Engineer: The target is a META domain-containing protein from Paracoccaceae.

Target sequence: MALATGACIADETMTTEPETGSAWELLRLDGAPFPARATLTFPEPGLVAGLAPCNSFSGDLLAPLPAFRLGPARVTRRACADLPAEGRFFAALGAVTMAAVQGDTLTLSAPGGPEMIFARVQP

Starting nanobody sequence: QLQLVESGGGLVQAGGSLRLSCTASGSTLDMGWFRQGPGKEREFVAYIYEIVGMIYYADSVKGRFTISRDNAKNTLYLQMNSLKSEDTAVYYCAAVYTSGGKYYEVWGKGTRVTVSS

Computed backbone of the complex, before any changes:
């Protein structure tokens, strides 16, 4: 359409970065419901933290948003029945390269790689 | 799609030993053992957490069970010594693997261990 930017995609593609102080719960990984609880938070600029299925974690972003490049994470050392889900969560989180917020949805993704869909929650 | 096949379960007297095996049809990242006893929730037993370079054991099995892995054979082992009646359970192998740039978890069908008193 002549106004491809006006009505359909450009105006409704108002994606933003996850804001400082925001918190998110993982709903889906690669199109399927995630079988455990995991969260992601942005407590300060350049810092990411959250709860993985068995452990809490934090790490620095190595690039400014909306790029998403998590450096080495600091992870507590608990074991629980959800360790395989946690391993999958961290592997995906280390492989995504982009972050996009649209409304109450945060998407982390990479071309040809994983896709993680989070819902906004209260911090 | 990656497959996991457990073997080595059976009936054993208390104080005895068993060795469980889990063969994967391809390469894996993390691998570990979980168990579900009668009327109980599935619980963690031992896990090779490759991402952090650690081996974890449940407190109830430390000193009695040893997890190990032969990467050339895509096989995970659980050596179970000094078995107790509370070790009676179906033992499941689980793994994380990558395919097509994505990450998956997979579980075996389980192998039954019964420890008689």
């Amino acid at each position: 359409m002549a106004l491809a930017t006006g009505a359909c995609i450009a105006d409704e593609t108002m994606t933003t970065e996850p804001e400082t102080g925001s918190a998110w719960e993982l709903l889906r990984l690669d199109g399927a419901p995630f079988p455990a609880r995991a969260t992601l938070t942005f407590p300060e600029p350049g810092l990411v933290a959250g709860l993985a299925p068995c452990n809490s974690f934090s790490g620095d972003l190595l690039a400014p948003l909306p790029a998403f490049r998590l450096g080495p994470a600091r992870v507590t050392r608990r074991a629980c029945a959800d360790l395989p889900a946690e391993g999958r969560f961290f592997a995906a989180l280390g492989a995504v390269t982009m972050a996009a917020v649209q409304g109450d949805t945060l998407t982390l993704s990479a071309p040809g790689g994983p896709e993680m869909i989070f819902a906004r929650v209260q911090p | 799609q990656l497959q996991l096949v457990e073997s080595g379960g059976g009936l054993v007297q208390a104080g005895g030993s068993l060795r469980l095996s889990c063969t994967a049809s391809g390469s894996t990242l993390d691998m570990g053992w979980f168990r579900q006893g009668p009327g109980k929730e599935r619980e963690f037993v031992a896990y090779i957490y490759e991402i952090v370079g650690m081996i974890y054991y449940a407190d109830s099995v430390k000193g009695r069970f040893t997890i190990s892995r032969d990467n050339a054979k895509n096989t995970l082992y659980l050596q179970m010594n000094s078995l107790k009646s509370e070790d009676t359970a179906v033992y499941y192998c689980a793994a994380v693997y990558t395919s097509g740039g994505k990450y998956y978890e997979v579980w075996g069908k389980g192998t039954r261990v019964t420890v008689s008193s």

Analyst: All structures and outcomes here come from comparing computed models, not from measurements.

Engineer: Numbering each chain sequentially, is the nanobody's Ile51Gln + Tyr104Trp variant predicted to be a poorer binder than the start?

Analyst: No, a better one, and it becomes the best design so far. Gln51 keeps isoleucine's contact with target Gly87 and adds a hydrogen bond to its backbone. Tyr104 only grazes target Arg88, whereas the larger Trp104 rests against target Asp30. This comparison cannot divide the credit.

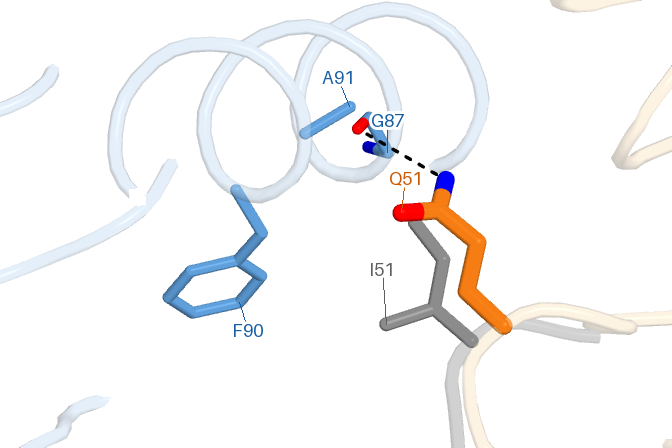
Ile51Gln beside target Gly87, Phe90 and Ala91, with the old side chain gray, the new one orange and target residues blue. In every panel, a dashed line is a polar contact in that particular model; the text counts only contacts that most of the models share.

Engineer: Should Gln51Ile, with Trp104 retained, be expected to bind worse than the best design so far?

Analyst: Yes, worse, so Gln51 stays. Isoleucine touches target Ala91, but its side chain cannot hydrogen-bond to Gly87, and binder Glu105 loses its packing against target Ala85. The glutamine amide appears useful in this setting.

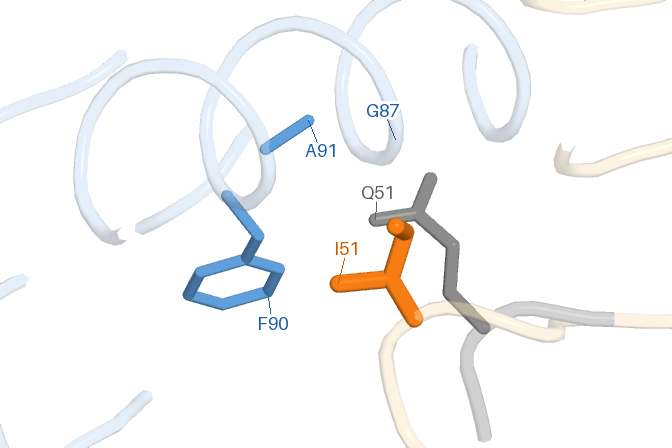
Gln51Ile beside target Gly87, Phe90 and Ala91.

Engineer: How does Tyr49Ser stack up on predicted binding?

Analyst: Ahead of the best design so far, and it is carried forward. Tyr49 lies against target Leu83 and Glu86, hydrogen-bonding to the latter, while serine makes no lasting contact. However, binder Tyr47 gains a hydrogen bond to the target's Leu83 backbone, and binder Val52 and Tyr56 reach target Phe90 and Arg77, respectively. Removing the ring may let its neighbors settle closer.

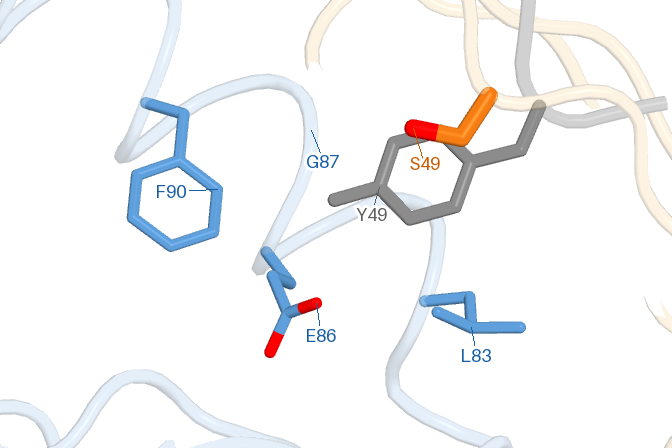
Tyr49Ser beside target Leu83, Glu86, Gly87 and Phe90.

Engineer: With Tyr47Ser + Tyr56Arg, is the nanobody predicted to become less sticky?

Analyst: Yes, far less, and neither mutation is kept. Tyr47 covers target Leu83 and Pro84, while Tyr56 spans target Arg77, Arg78, Ala79 and Leu83. The variant cannot be placed reliably. Lost aromatic packing or a positive charge near the target's arginines could be responsible.

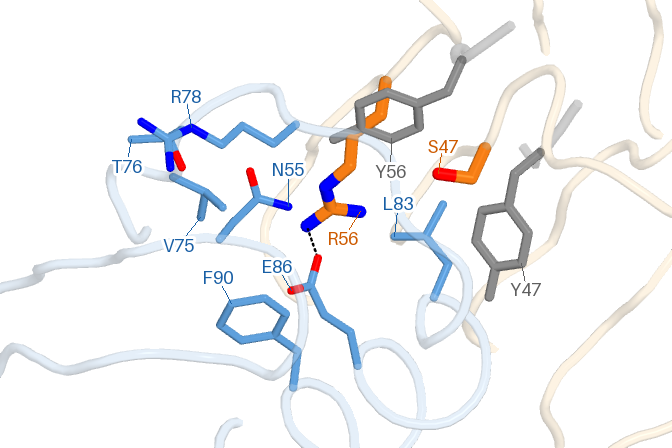
Tyr47Ser + Tyr56Arg with target residues including Arg78, Leu83, Glu86 and Phe90.

Engineer: Is Tyr47Val alone a poorer binder in the models?

Analyst: Yes, much poorer, with no dependable binding position, so Tyr47 stays. Valine is hydrophobic but short and lacks a hydroxyl. It probably cannot replace either the ring's packing or the hydrogen bond to the backbone of target Leu83.

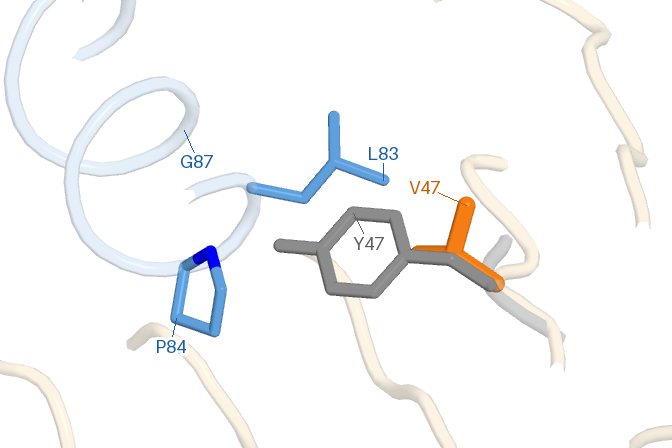
Tyr47Val laid onto the earlier design's pose, beside target Leu83, Pro84 and Gly87.

Engineer: In deciding what to keep, should we expect Lys102Val to bind worse?

Analyst: Yes, worse than the best design so far, so we keep lysine. It forms a salt bridge with target Asp30 and a hydrogen bond to the target's Gly113 backbone. Valine still touches that aspartate but loses both interactions, suggesting that these target loops favor a long, positively charged side chain.

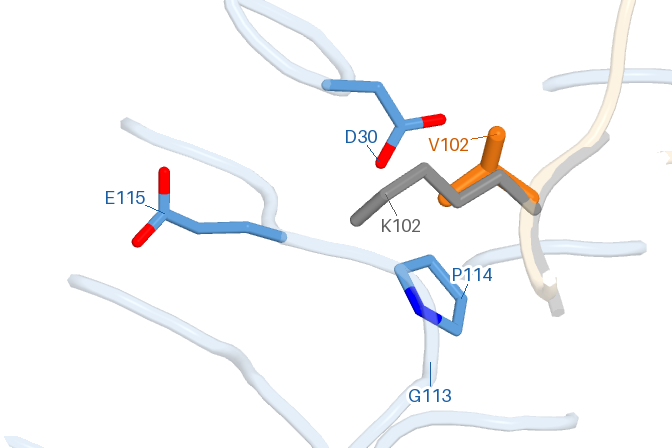
Lys102Val beside target Asp30, Gly113, Pro114 and Glu115.

Engineer: How does Lys102Arg + Glu105Asp compare with the best design so far?

Analyst: Far behind on predicted binding, and it is dropped. Both charges are conserved, yet no trustworthy arrangement emerges. Arginine may fit poorly at target Asp30, or aspartate may be too short to reach target Pro84 as Glu105 does. Their effects cannot be separated.

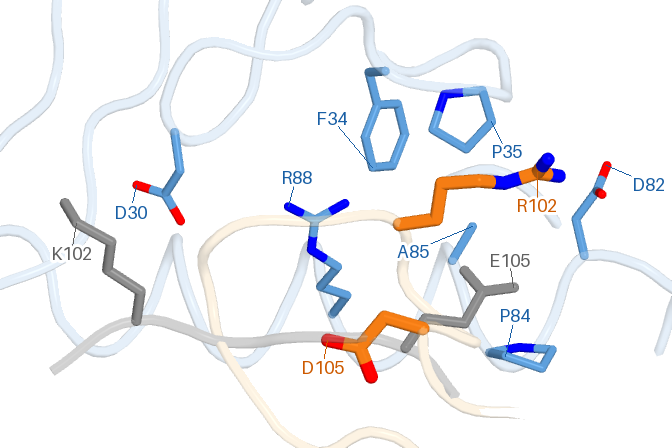
Lys102Arg + Glu105Asp laid onto the earlier design's pose, near target Asp30, Pro84, Ala85 and Arg88.

Engineer: Does Val96Asn make the modelled nanobody less sticky?

Analyst: Yes, much less, so valine remains. It sits against Pro84, Gly87 and Arg88 on the target's helical surface. Asparagine is similar in size but polar, and burying its amide without partners would probably be costly. The variant's placement is too uncertain to confirm that.

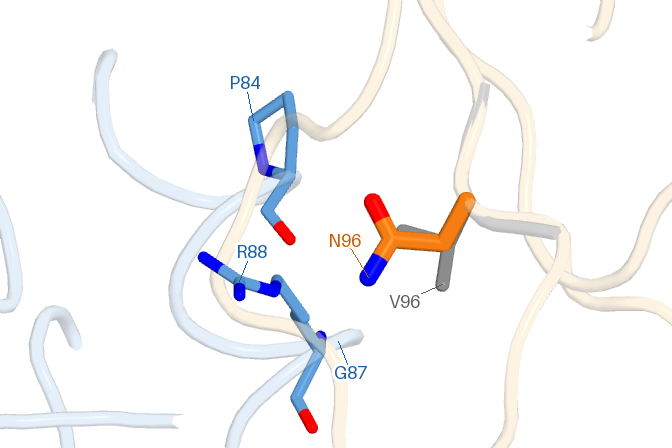
Val96Asn laid onto the earlier design's pose, beside target Pro84, Gly87 and Arg88.

Engineer: Is Gln51Ile, made in the design carrying Ser49, a poorer binder?

Analyst: No, it is predicted to be better, and it becomes the best design so far. Here Gln51 touches target Gly87 and Ala91 without its earlier hydrogen bond. Isoleucine keeps those contacts and adds target Phe90, although binder Tyr56 loses target Arg77. The same mutation loses when Tyr49 is present, so the preference depends on position 49. Once the amide has no partner, hydrophobic packing seems to be worth more.

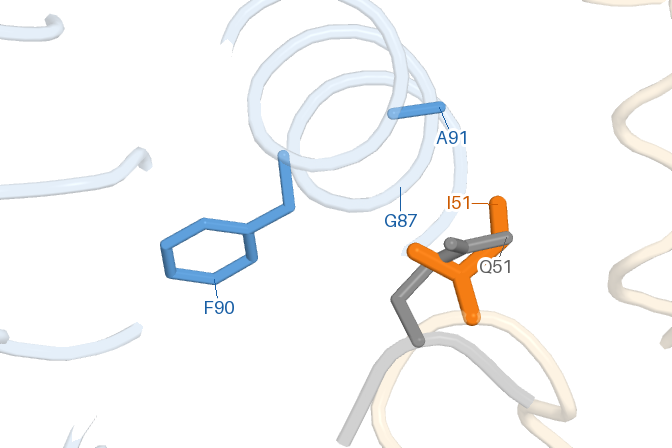
Gln51Ile beside target Gly87, Phe90 and Ala91.

Engineer: Should Gly101Arg be expected to bind worse than that design?

Analyst: No, about the same, and glycine stays. Gly101 skims the target's Gly112 to Pro114 stretch, and arginine rests on Gly112. Meanwhile, binder Lys102 trades its hydrogen bond to target Gly113 for simple packing, which may cancel any gain.

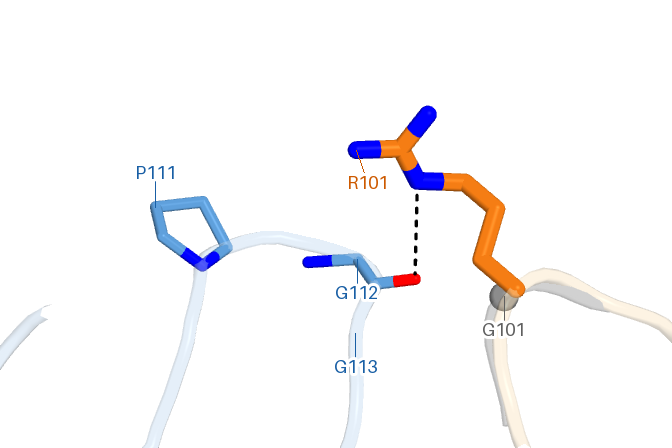
Gly101Arg beside target Pro111, Gly112 and Gly113.

Engineer: Where does Trp104Met stand on predicted binding?

Analyst: Far behind the best design so far, so tryptophan is retained. In that design Trp104 only brushes target Asp30 and Arg88, and methionine brushes just Arg88. These faint contacts do not explain so large a drop.

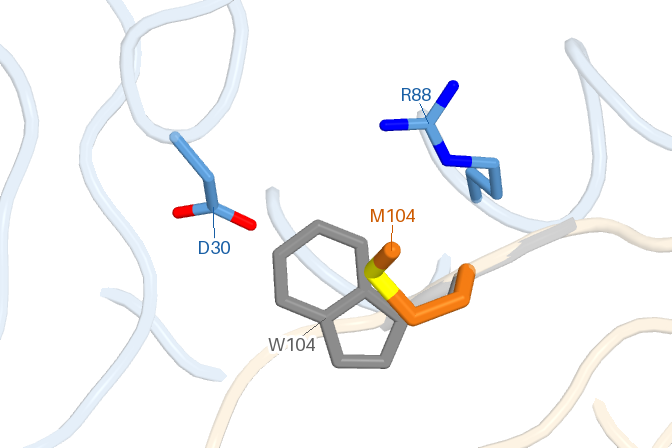
Trp104Met beside target Asp30 and Arg88.

Engineer: With Glu105Arg, is the nanobody expected to be less sticky?

Analyst: Yes, far less, and the mutation is set aside. Glu105 lies against target Pro84 and Arg88 and hydrogen-bonds to the Ala85 backbone. The variant has no reliable placement, but arginine would plausibly repel target Arg88, and it cannot accept that hydrogen bond.

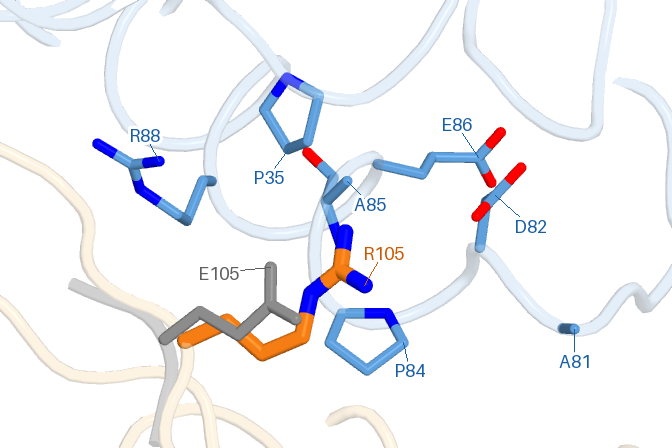
Glu105Arg laid onto the earlier design's pose, near target Pro84, Ala85 and Arg88.

Engineer: Is Val52Met a poorer binder than the best design so far?

Analyst: No, it is predicted to be equivalent, and valine stays. Methionine keeps the contact with target Phe90 and extends to Val75, while binder Tyr56 loses target Arg78. Either hydrophobic side chain seems adequate.

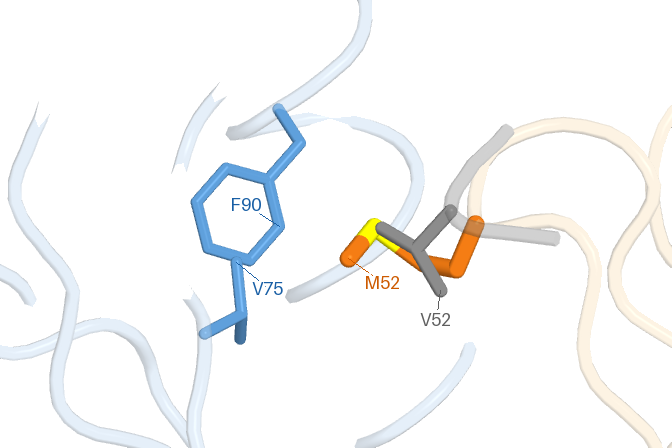
Val52Met beside target Val75 and Phe90.

Engineer: Should we expect worse binding from Asp30Gln, at the nanobody's own position 30?

Analyst: Yes, far worse, so aspartate is kept. It hardly contacts target Gly87, and glutamine only grazes target Leu83 and Gly87. Elsewhere, binder Ile51 loses target Gly87 and Ala91, and binder Val52 loses target Phe90. The effect may be indirect, with the aspartate helping to position those hydrophobic residues.

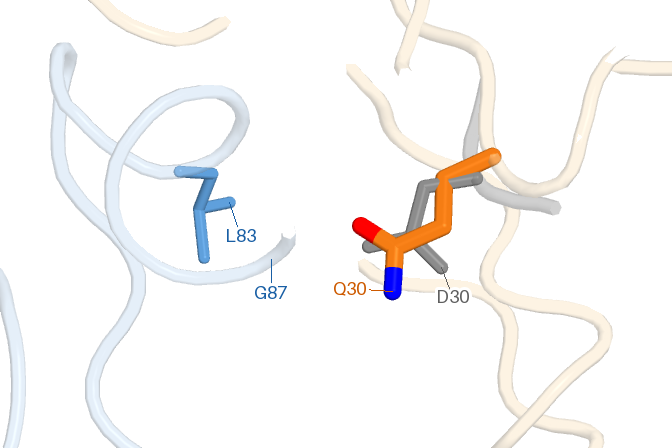
Binder Asp30Gln beside target Leu83 and Gly87.

Engineer: How does Gly101Trp stack up against the best design so far?

Analyst: Behind it on predicted binding, so it is not kept. Like arginine, tryptophan leans on target Gly112, and binder Lys102 swaps its hydrogen bond to target Gly113 for packing. Binder Tyr56 also gains target Arg77. The contacts do not show why tryptophan fares worse than arginine, though its rigid bulk may matter.

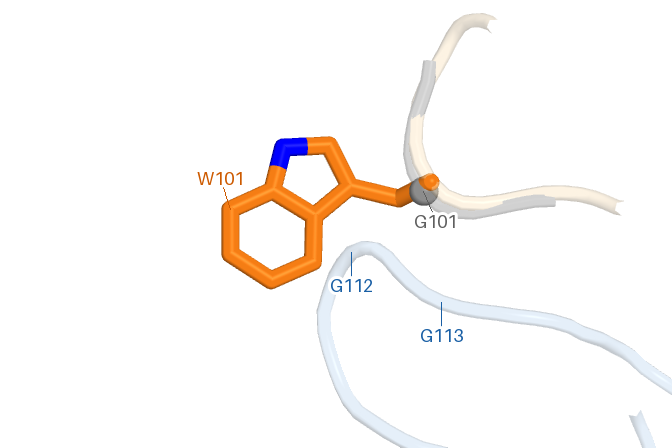
Gly101Trp beside target Gly112 and Gly113.

Engineer: Does Val96Tyr + Gly101Ser make the nanobody less sticky in the models?

Analyst: Yes, much less, and both are dropped. No convincing bound arrangement appears. Tyrosine may crowd valine's site against target Pro84, Gly87 and Arg88, while serine may restrict the binder loop near target Gly112. This pair alone cannot assign the blame.

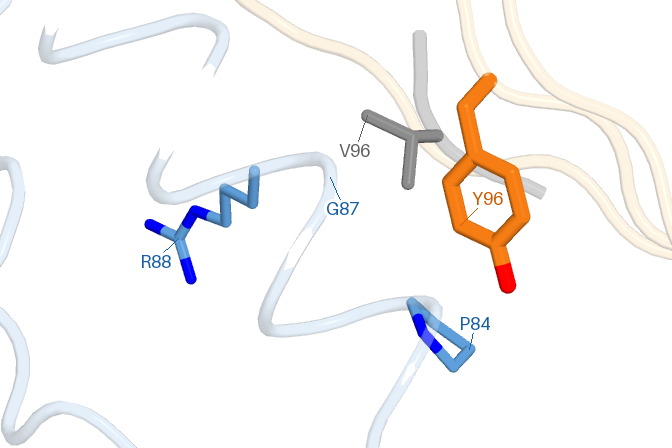
Val96Tyr beside target Pro84, Gly87 and Arg88.

Engineer: Is Gly100Asp predicted to be a poorer binder?

Analyst: No, an equivalent one, and the best design so far is unchanged. Both glycine and aspartate make only glancing contact with target Gly112, so the added charge probably stays in solvent.

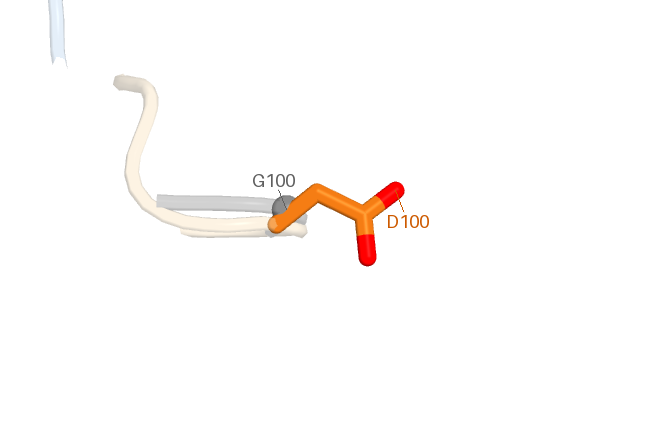
Gly100Asp, with no target residue close enough to be drawn.

Engineer: Should Glu105Tyr bind worse, according to the predictions?

Analyst: Yes, worse, so glutamate stays. Tyrosine covers target Pro35, Pro84, Ala85 and Arg88 but loses the hydrogen bond to the Ala85 backbone. Nearby packing also changes: target Arg88 meets binder Trp104 instead of Val96, and binder Tyr56 leaves target Leu83. Broader contact apparently does not make up for the carboxylate.

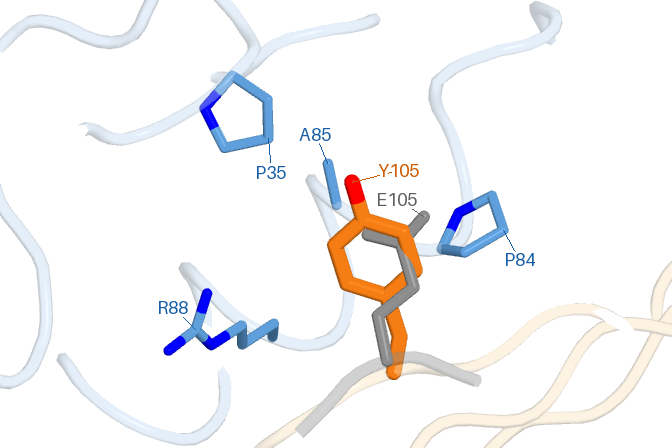
Glu105Tyr beside target Pro35, Pro84, Ala85 and Arg88.

Engineer: How does Val96Tyr alone compare on predicted binding?

Analyst: Far behind the best design so far, and it is dropped. Tyrosine keeps target Pro84 but loses Gly87 and Arg88, and the nanobody shifts. Despite some new contacts, binder Phe34 leaves target Ala81, and Lys102 loses its salt bridge to target Asp30. The ring seems too large, and it causes a large drop even without Gly101Ser.

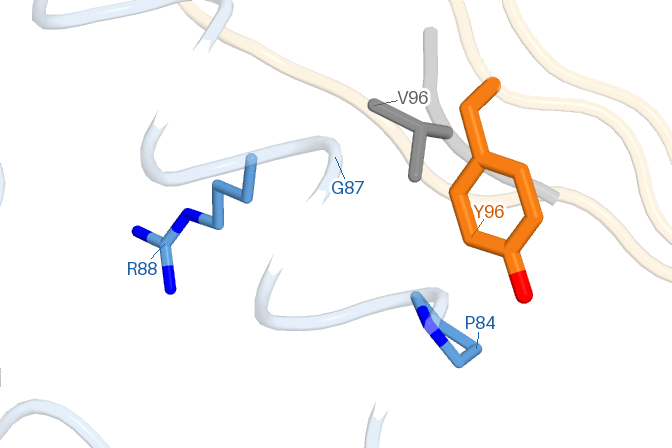
Val96Tyr beside target Pro84, Gly87 and Arg88.

Engineer: Which design is best overall?

Analyst: The one carrying Tyr49Ser + Tyr104Trp, with position 51 back at isoleucine. It is predicted to bind far better than the start, and its interface is modelled with confidence.

Final sequence: QLQLVESGGGLVQAGGSLRLSCTASGSTLDMGWFRQGPGKEREFVAYISEIVGMIYYADSVKGRFTISRDNAKNTLYLQMNSLKSEDTAVYYCAAVYTSGGKYWEVWGKGTRVTVSS

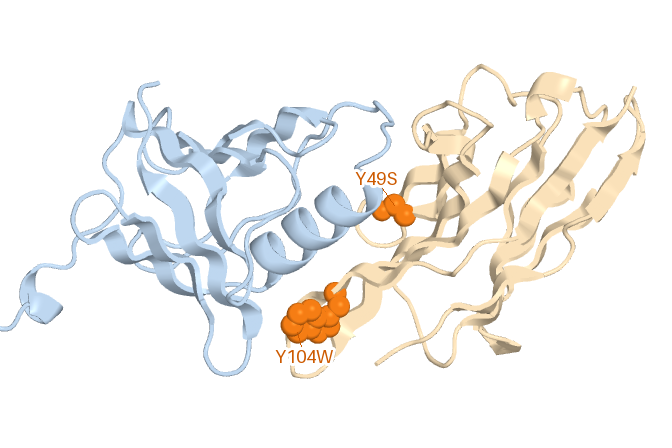
The whole final complex, with the target pale blue, the binder pale orange and side chains that differ from the start as orange spheres.

Engineer: What does this target want from a binder?

Analyst: The predictions favor close hydrophobic packing along the target's helical surface from Leu83 to Ala91. On the binder, that means tyrosine at 47, compact valine at 96, a hydrophobic residue at 52, and isoleucine at 51 when a small serine occupies 49. Binder Phe34, Phe44, Tyr56, Tyr103 and Trp107 add aromatic contacts, though none is varied alone.

They also favor binder Lys102 for its salt bridge to target Asp30, and binder Glu105 for its hydrogen bond to the target's Ala85 backbone. The binder's Trp104 and Asp30 are worth keeping despite scant direct contact, while its positions 100 and 101 tolerate some change. The predictions argue against shrinking 47, putting a polar or bulky residue at 96, placing tryptophan at 101, removing the charge at 102, and removing or reversing it at 105.